# Side-chain swaps in a nanobody against a PemK/MazF toxin

The target is a PemK/MazF family toxin from a type II toxin-antitoxin system in Eubacteriales.

Target sequence: MKRGQIYYVRSNYREEGSEQRGGRPAVIVSNDKNNANSNTVEVVYMTTKPKTDLPTHVYIESALRPSTLLCEQISTVSEERIGEWIGELTESEVQDLDIALAVSLGMKCGPGQLDTDTLEHLNNLQAELDRTKAELREAKSGPDYKLLYDQLIEKMLSR

Starting nanobody, numbered sequentially along the chain: DVQLVESGGGLVQAGGSLGLSCAASGTLSGYYLMGWYRQAPGKQREMVATSPPNQPNLYADSAKGRFTISRDNAKNTVYLQMNSLKPEDTAVYYCNYLELDDDDYSSSYWGQGTQVTVSS

A model of the two together, with the target as the first chain:
């Protein structure tokens, strides 16, 4: 098992018979040295259900369905509960995971703790956020912002 | 319920090739993955290859470059083409079928296994 791999995590410790039910997809977040040397791993569960946009939620497409990682739901599980290998995070998704985990755990990450690509990604996201906030402020000061929104919603519903 | 029927196992000499197939039948989901796992005597079952429905195929390091997984969705069948076989590939090969329910939970089904023996 390697960090960033997506597995089906069972509620039962052992597979018996030809059918098994009651599992959830999760990504391995414990480091590779722990995964090789421990009977337990740390996982982050995911869901396909719509979720509030929180800094601890990470959208991914590398699972069976497009999913949201719930980085506030870190769990220690026995490796016997790790079932089928169903996917693997991209490098970009691992970077988003790292940021969300740091937020969830209250970790302060200095430049020396993140690689250069992760720091560039953070800077690009902050710049995009600043641009989006500026656009939103301009749109909210426009006289017809609410009217345009209402017209768009009405048009979408009439289809 | 899902039933899995594996075929194509047998005895082959080192350096040879072998093709496995696994057909799924019964009450099938429209959204599932299938994969191949193997278990050698005295070892734990390990993943060989997995074919997700909308993602690139995944291969164990031991299978990369030698094995190819493929799917025929019309027949609900997964194949494993094994080339450049080694004695270390000797194992029982199991087909896996995994489906995802609407509630983020799923059912996993396993075949009875097919023996692959690679002689030196």
């Amino acid at each position: 098992m390697k960090r960033g791999q997506i597995y089906y995590v069972r509620s039962n410790y052992r597979e018996e018979g030809s059918e098994q039910r009651g599992g959830r997809p999760a990504v391995i977040v414990s480091n590779d040295k722990n995964n090789a040397n421990s009977n337990t791993v740390e996982v982050v569960y995911m869901t396909t259900k719509p979720k509030t946009d929180l800094p601890t939620h990470v959208y991914i497409e590398s699972a069976l369905r497009p999913s949201t990682l719930l980085c506030e739901q870190i769990s220690t599980v026995s490796e016997e509960r790790i079932g089928e290998w169903i996917g693997e995070l991209t490098e970009s998704e691992v970077q988003d995971l790292d940021i969300a985990l740091a937020v969830s755990l209250g970790m302060k990450c200095g430049p020396g703790q993140l690689d250069t690509d992760t720091l560039e990604h953070l800077n690009n996201l902050q710049a995009e956020l600043d641009r989006t906030k500026a656009e939103l402020r301009e749109a909210k000061s426009g006289p017809d912002y609410k009217l345009l929104y209402d017209q768009l919603i009405e048009k979408m519903l009439s289809r | 319920d899902v039933q899995l029927v594996e075929s194509g196992g047998g005895l082959v000499q080192a350096g040879g090739s072998l093709g496995l197939s696994c057909a799924a039948s019964g009450t099938l989901s429209g959204y599932y993955l299938m994969g191949w796992y193997r278990q050698a005597p005295g070892k734990q079952r390990e993943m060989v290859a997995t074919s997700p429905p909308n993602q690139p195929n995944l291969y164990a390091d031991s299978a990369k470059g030698r094995f190819t997984i493929s799917r025929d969705n019309a027949k609900n069948t997964v194949y494993l083409q094994m080339n450049s076989l080694k004695p270390e590939d000797t194992a029982v090969y199991y087909c896996n079928y995994l489906e995802l329910d609407d509630d983020d939970y799923s059912s996993s089904y396993w075949g009875q296994g097919t023996q692959v023996t690679v002689s030196s």

All structures and binding effects here are computed predictions, not laboratory measurements.

1. Q: What happens with Q55W and S107T together? The binder's Q55, in CDR2, hydrogen-bonds to the backbone of target E61 and rests against S62, while S107, in CDR3, only grazes target E19, Q20 and R21. A: The mutant is inferior by the score, so the starting design remains the running best. No reliable binding pose emerges. Replacing a slim polar amide with a bulky indole may be the cost, but the two swaps cannot be separated.

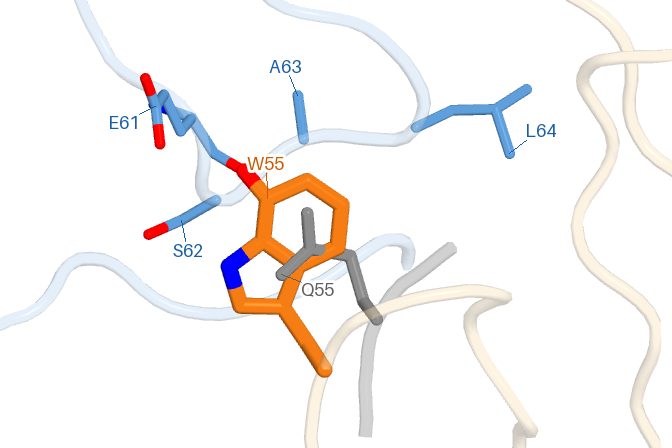
Q55W beside target E61, S62, A63 and L64, with the old side chain gray, the new one orange and the target's residues blue. In every panel, a dashed line is a polar contact in that particular model; the text follows the consensus of the predictions, so the two can differ.

2. Q: How do L33M and S108N fare? The binder's L33, in CDR1, packs against target L64 and I86. In CDR3, S108 pairs its backbone with that of target Q20 and hydrogen-bonds to E84. A: By the score, the pair is inferior and is dropped. The prediction cannot place this mutant with confidence. Methionine is more flexible than leucine and asparagine larger than serine, so either could unsettle a close fit.

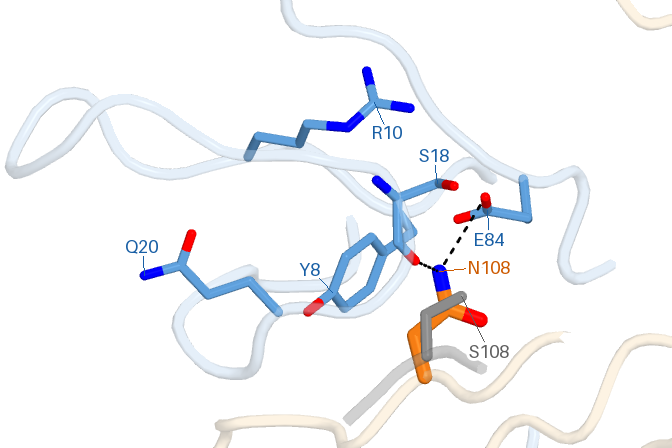
S108N near target Y8, R10, S18, Q20 and E84.

3. Q: What does L98I do? This CDR3 leucine lies against the target's Y8 and E84. A: It gives a mutant that is inferior by the score, and the leucine stays. The pose becomes uncertain. Isoleucine has the same atoms but branches nearer the backbone, which suggests that shape matters here as well as hydrophobicity.

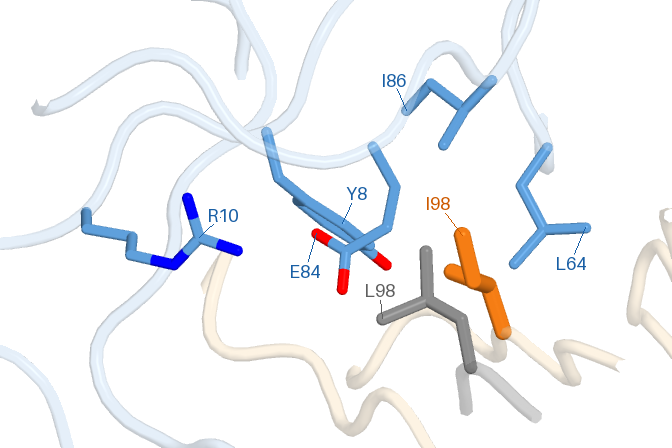
L98I among target Y8, R10, L64, E84 and I86.

4. Q: What comes of S106V with S107H in CDR3? The binder's S106 touches target Y8 and hydrogen-bonds to it through both side chain and backbone. S107 sits loosely by target E19, Q20 and R21. A: This mutant is superior by the score and becomes the running best. V106 packs against target Y8 and P25 and forms a backbone-to-backbone hydrogen bond with G23, while H107 merely brushes G22. Elsewhere, binder L100 reaches target P25 and binder D102 forms a salt bridge with target R65, though the bridge from binder D61 to target K2 is lost. A small nonpolar group plausibly suits the rings of Y8 and P25, but neither swap is tested alone.

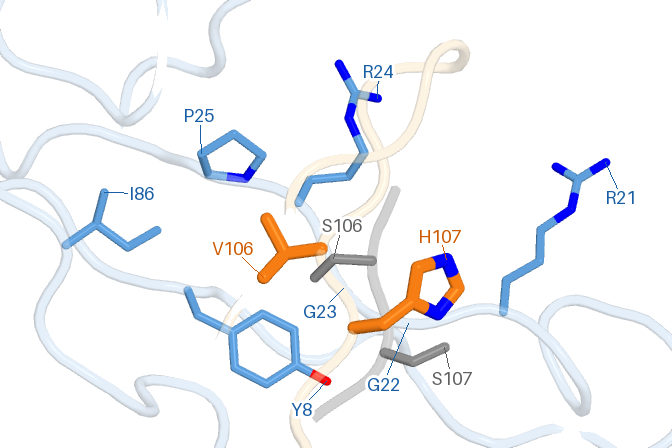
S106V and S107H beside target Y8, P25 and the stretch from R21 to R24.

5. Q: Next is D104T, also in CDR3: what does it change? The aspartate hydrogen-bonds to the side chains of target T47 and T48 and to the T48 backbone. It also packs against T47, and its own backbone bonds to target R24. A: The result is inferior by the score, so D104 is kept. T104 only skims target G23 and P25, and the D102 bridge to target R65 disappears, although binder D61 regains target K2. Threonine probably cannot replace a carboxylate that accepts several hydrogen bonds at once.

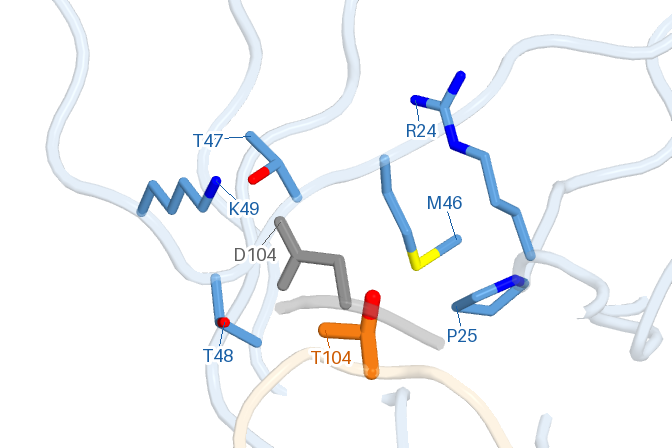
D104T near target R24, P25, M46, T47, T48 and K49.

6. Q: How does the binder respond to L33F plus L58K? Its L33 contacts target L64 and I86, and its L58, in CDR2, leans on target W85. A: The score rates the mutant inferior, and it is set aside. F33 keeps both of leucine's partners and adds W85, which K58 also touches. Binder D103 gains a salt bridge to target K49, while binder L100 loses target R65. These contacts do not clearly explain the decline.

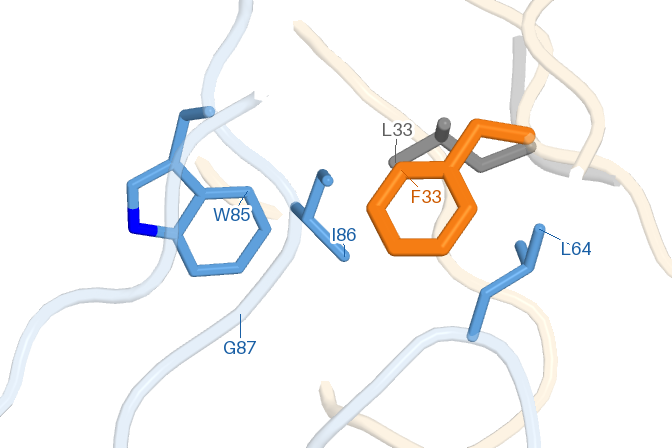
L33F beside target L64, W85, I86 and G87.

7. Q: What about Y31H? In the running best, this CDR1 tyrosine packs against the target's R65. A: It is far inferior by the score, and the tyrosine stays. No dependable pose is found. A tyrosine ring offers arginine a broad face to lie on, and the smaller, more polar histidine may be a poor substitute.

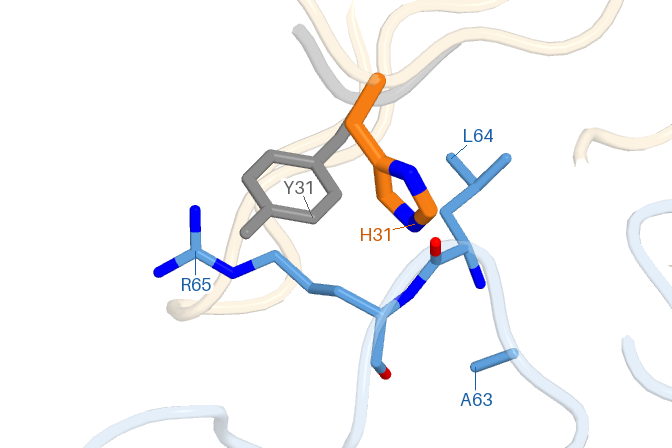
Y31H, with the mutant laid onto the earlier design's pose, near target A63, L64 and R65.

8. Q: What does L33F do alone? The binder's leucine again starts out against target L64 and I86. A: The mutant comes out far inferior by the score and is discarded. Its position on the target is unresolved. This time the cost belongs to one swap, and a rigid aromatic ring may be the wrong shape for a spot that leucine fits.

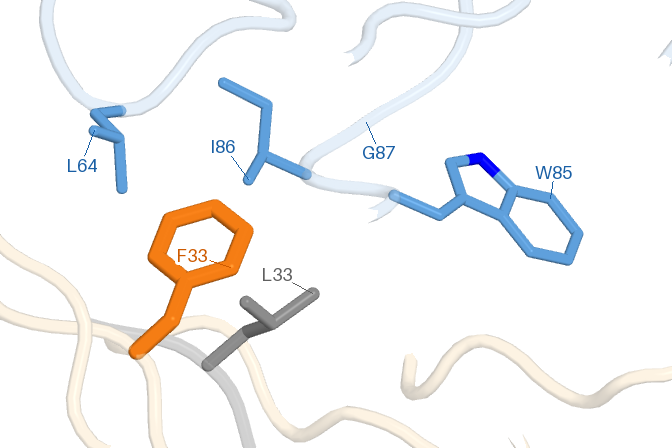
L33F with target L64, W85, I86 and G87.

9. Q: And L33F combined with Y105N? Besides L33's contacts with target L64 and I86, this involves a CDR3 tyrosine that hydrogen-bonds to target R21 and packs along R21, G22 and R24. A: Far inferior by the score, this pair leaves the running best unchanged. There is again no trustworthy pose. Asparagine offers much less surface than tyrosine, but L33F is already costly alone, so little can be concluded about position 105.

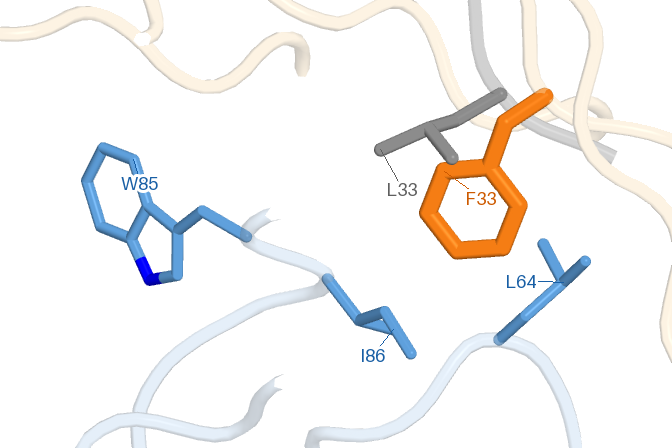
L33F next to target L64, W85 and I86.

10. Q: Where do Y31L and D104Y lead? The binder's Y31 rests on target R65, and its D104 holds hydrogen bonds to target R24, T47 and T48. A: They lead to a mutant that is far inferior by the score, and neither is kept. The prediction settles on no convincing pose. Losing the ring at 31 and losing the compact carboxylate at 104 could each contribute, in line with the single swaps at those positions.

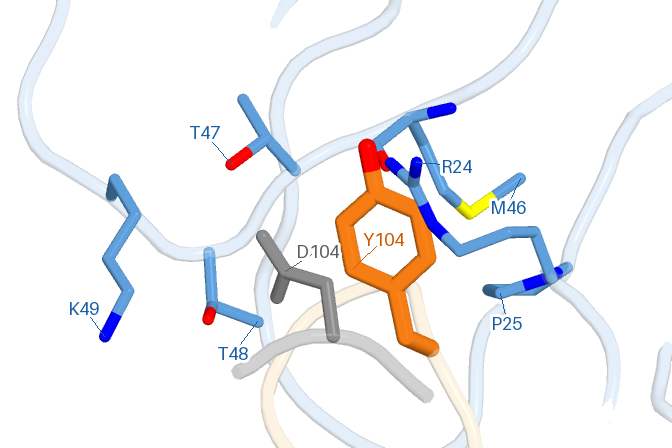
D104Y, with the mutant laid onto the earlier design's pose, near target R24, P25 and M46 to K49.

11. Q: What does L58K do alone? The CDR2 leucine packs against the target's W85. A: By the score it is far superior, and it joins S106V and S107H in the running best. K58 still packs against W85, so no new partner explains the gain. Lysine may lay its hydrocarbon stem along the indole while its charged tip stays in water. The decline in mutant 6 now looks attributable to the accompanying L33F.

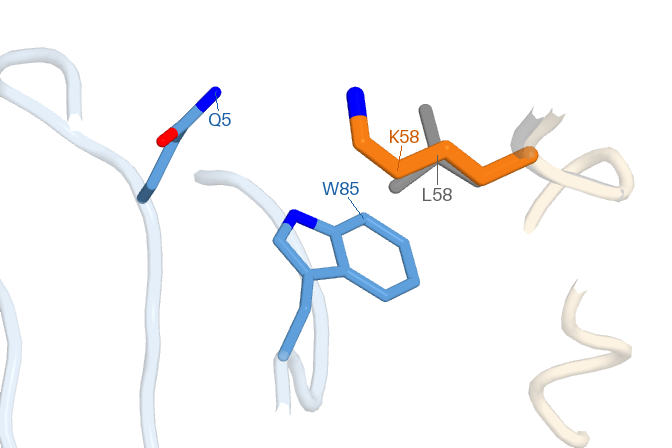
L58K beside target Q5 and W85.

12. Q: What follows from L100Q and S108E in CDR3? The binder's L100 touches target P25, L64 and R65. Its S108 now packs against target Y8 and hydrogen-bonds to E84. A: The mutant is far superior by the score, and both swaps enter the running best. Q100 keeps L64 and R65 but lets go of P25. E108 forms a salt bridge with target R10, hydrogen-bonds to Y8, packs against Y8 and R21, and pairs backbones with R21. The binder's framework Y37 also gains a hydrogen bond to target E84. Glutamate's reach and charge seem well matched to this arginine-rich patch, although Q100 may share the credit.

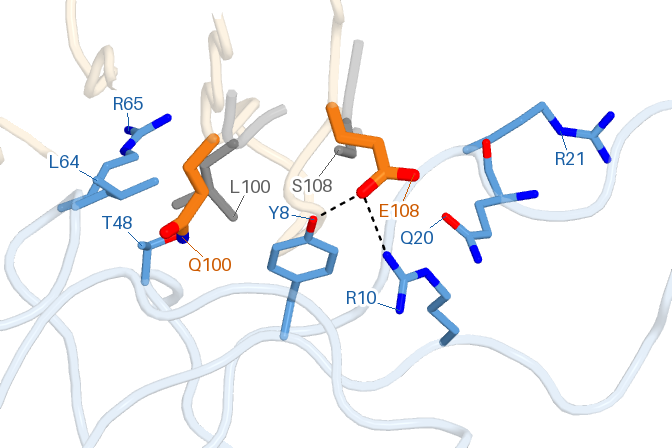
S108E and L100Q with target Y8, R10, Q20, R21, T48, L64 and R65.

13. Q: How do Y105E and V106Y play out? The binder's Y105 now lies over target G22 and G23, hydrogen-bonding to the G22 backbone. V106 contacts target Y8, P25 and L64 and pairs backbones with G23. A: The score puts this mutant down as far inferior, so it goes no further. E105 hardly reaches the target. Y106 keeps Y8, L64 and the G23 bond but trades P25 for I86, which binder L33 no longer touches. Binder E108 also ends up near the like-charged target E84. Lost cover over the glycines and crowding at 106 are both plausible causes.

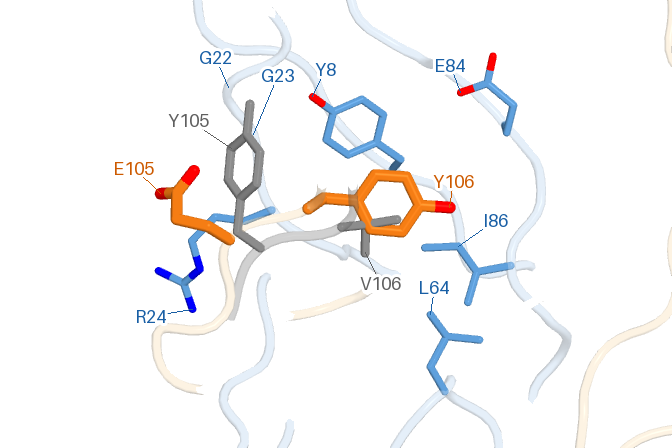
V106Y and Y105E near target Y8, G22, G23, R24, L64, E84 and I86.

14. Q: What is the effect of Y31D with L33Q? In CDR1, Y31 now packs against target L64 and R65, and L33 against target L64 and I86. A: The outcome is far inferior by the score, and both swaps are rejected. Neither new residue holds a lasting contact, and binder Q55 loses its hydrogen bonds to target S62 and the E88 backbone. Aspartate forms no salt bridge with R65. Two polar side chains probably leave the hydrophobic L64 and I86 poorly covered.

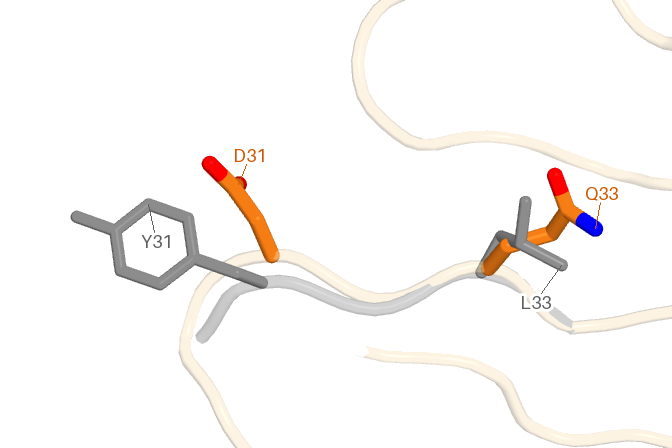
L33Q and Y31D, with the old binder laid onto the new pose and no target residue close enough to be drawn.

15. Q: How does L33F fare with K58, Q100 and E108 in place? The binder's leucine still spans target L64 and I86. A: It is far inferior by the score here too, and L33 remains. F33 touches target W85 and I86 but not L64. Binder N54 gains hydrogen bonds to the backbone of target A63 and L64, yet binder T50 loses W85, Q55 loses S62, and Q100 shifts from L64 to P25. The ring appears to push its neighbors out of their fit.

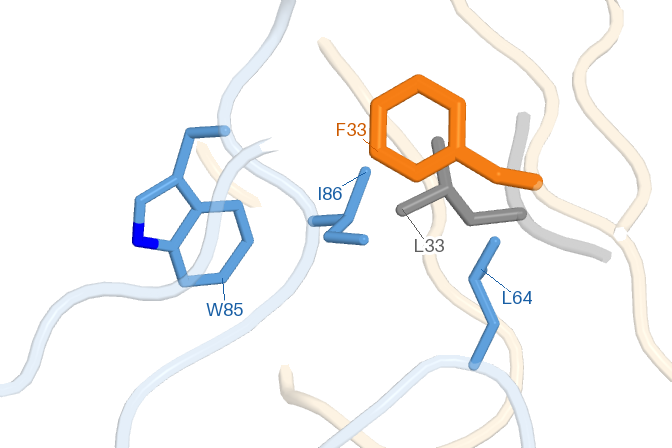
L33F against target L64, W85 and I86.

16. Q: What do L33R and Q55W bring? The binder's L33 sits on target L64 and I86, while its Q55 hydrogen-bonds to target S62 and the E88 backbone. A: By the score the mutant is far inferior, and the running best stands. R33 gives up leucine's packing for a hydrogen bond to the target W85 backbone, and W55 merely rests on S62. Binder E108 loses its bridge to target R10 and sits near the like-charged E84. Each swap seems mismatched, with a charge at a nonpolar site and a bulky ring at a polar one.

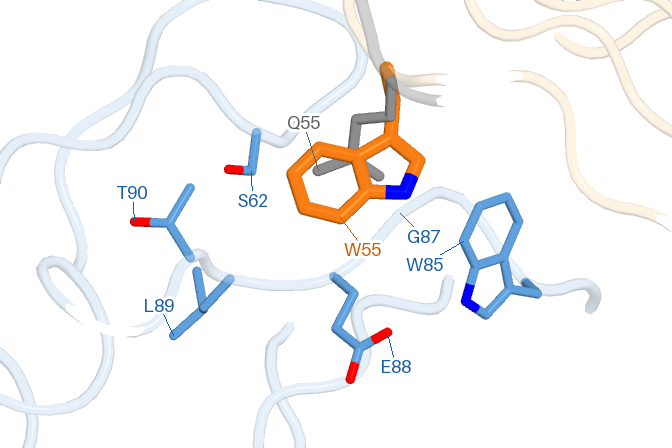
Q55W near target S62, W85, G87, E88, L89 and T90.

The overall best is mutant 12, carrying L58K, L100Q, S106V, S107H and S108E. It is far superior to the starting design by the score, and its interface is predicted with confidence.

Final sequence: DVQLVESGGGLVQAGGSLGLSCAASGTLSGYYLMGWYRQAPGKQREMVATSPPNQPNKYADSAKGRFTISRDNAKNTVYLQMNSLKPEDTAVYYCNYLEQDDDDYVHEYWGQGTQVTVSS

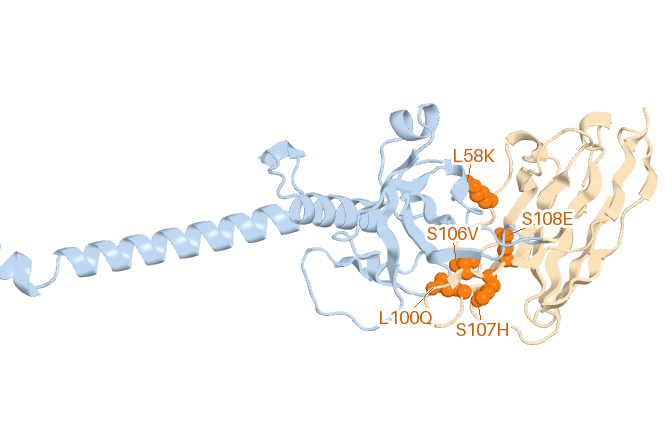
The whole final complex, with the target pale blue, the binder pale orange and the side chains that differ from the start as orange spheres.

What does this target want from a binder? Around target L64, R65, W85 and I86, the predictions favor closely fitted packing: tyrosine at binder position 31, leucine at 33 and lysine at 58, with T50, P52 and P53 lending support. They favor polar partners nearby, with binder Q55 bonding to target S62 and E88 and binder Y37 to target E84.

In CDR3, they favor leucine at 98 and a compact valine at 106 against target Y8, and tyrosine at 105 over target G22 and G23. Acidic side chains suit three sites: D103 by target K49, D104 by T47 and T48, and E108 by R10. The support for V106, H107, Q100 and E108 comes only from paired swaps, as does the case for keeping Q55 and Y105.

The predictions most clearly disfavor phenylalanine at 33, histidine at 31, isoleucine at 98 and threonine at 104. More tentatively, they argue against polar or charged residues at 33 and large rings at 55, 104 or 106.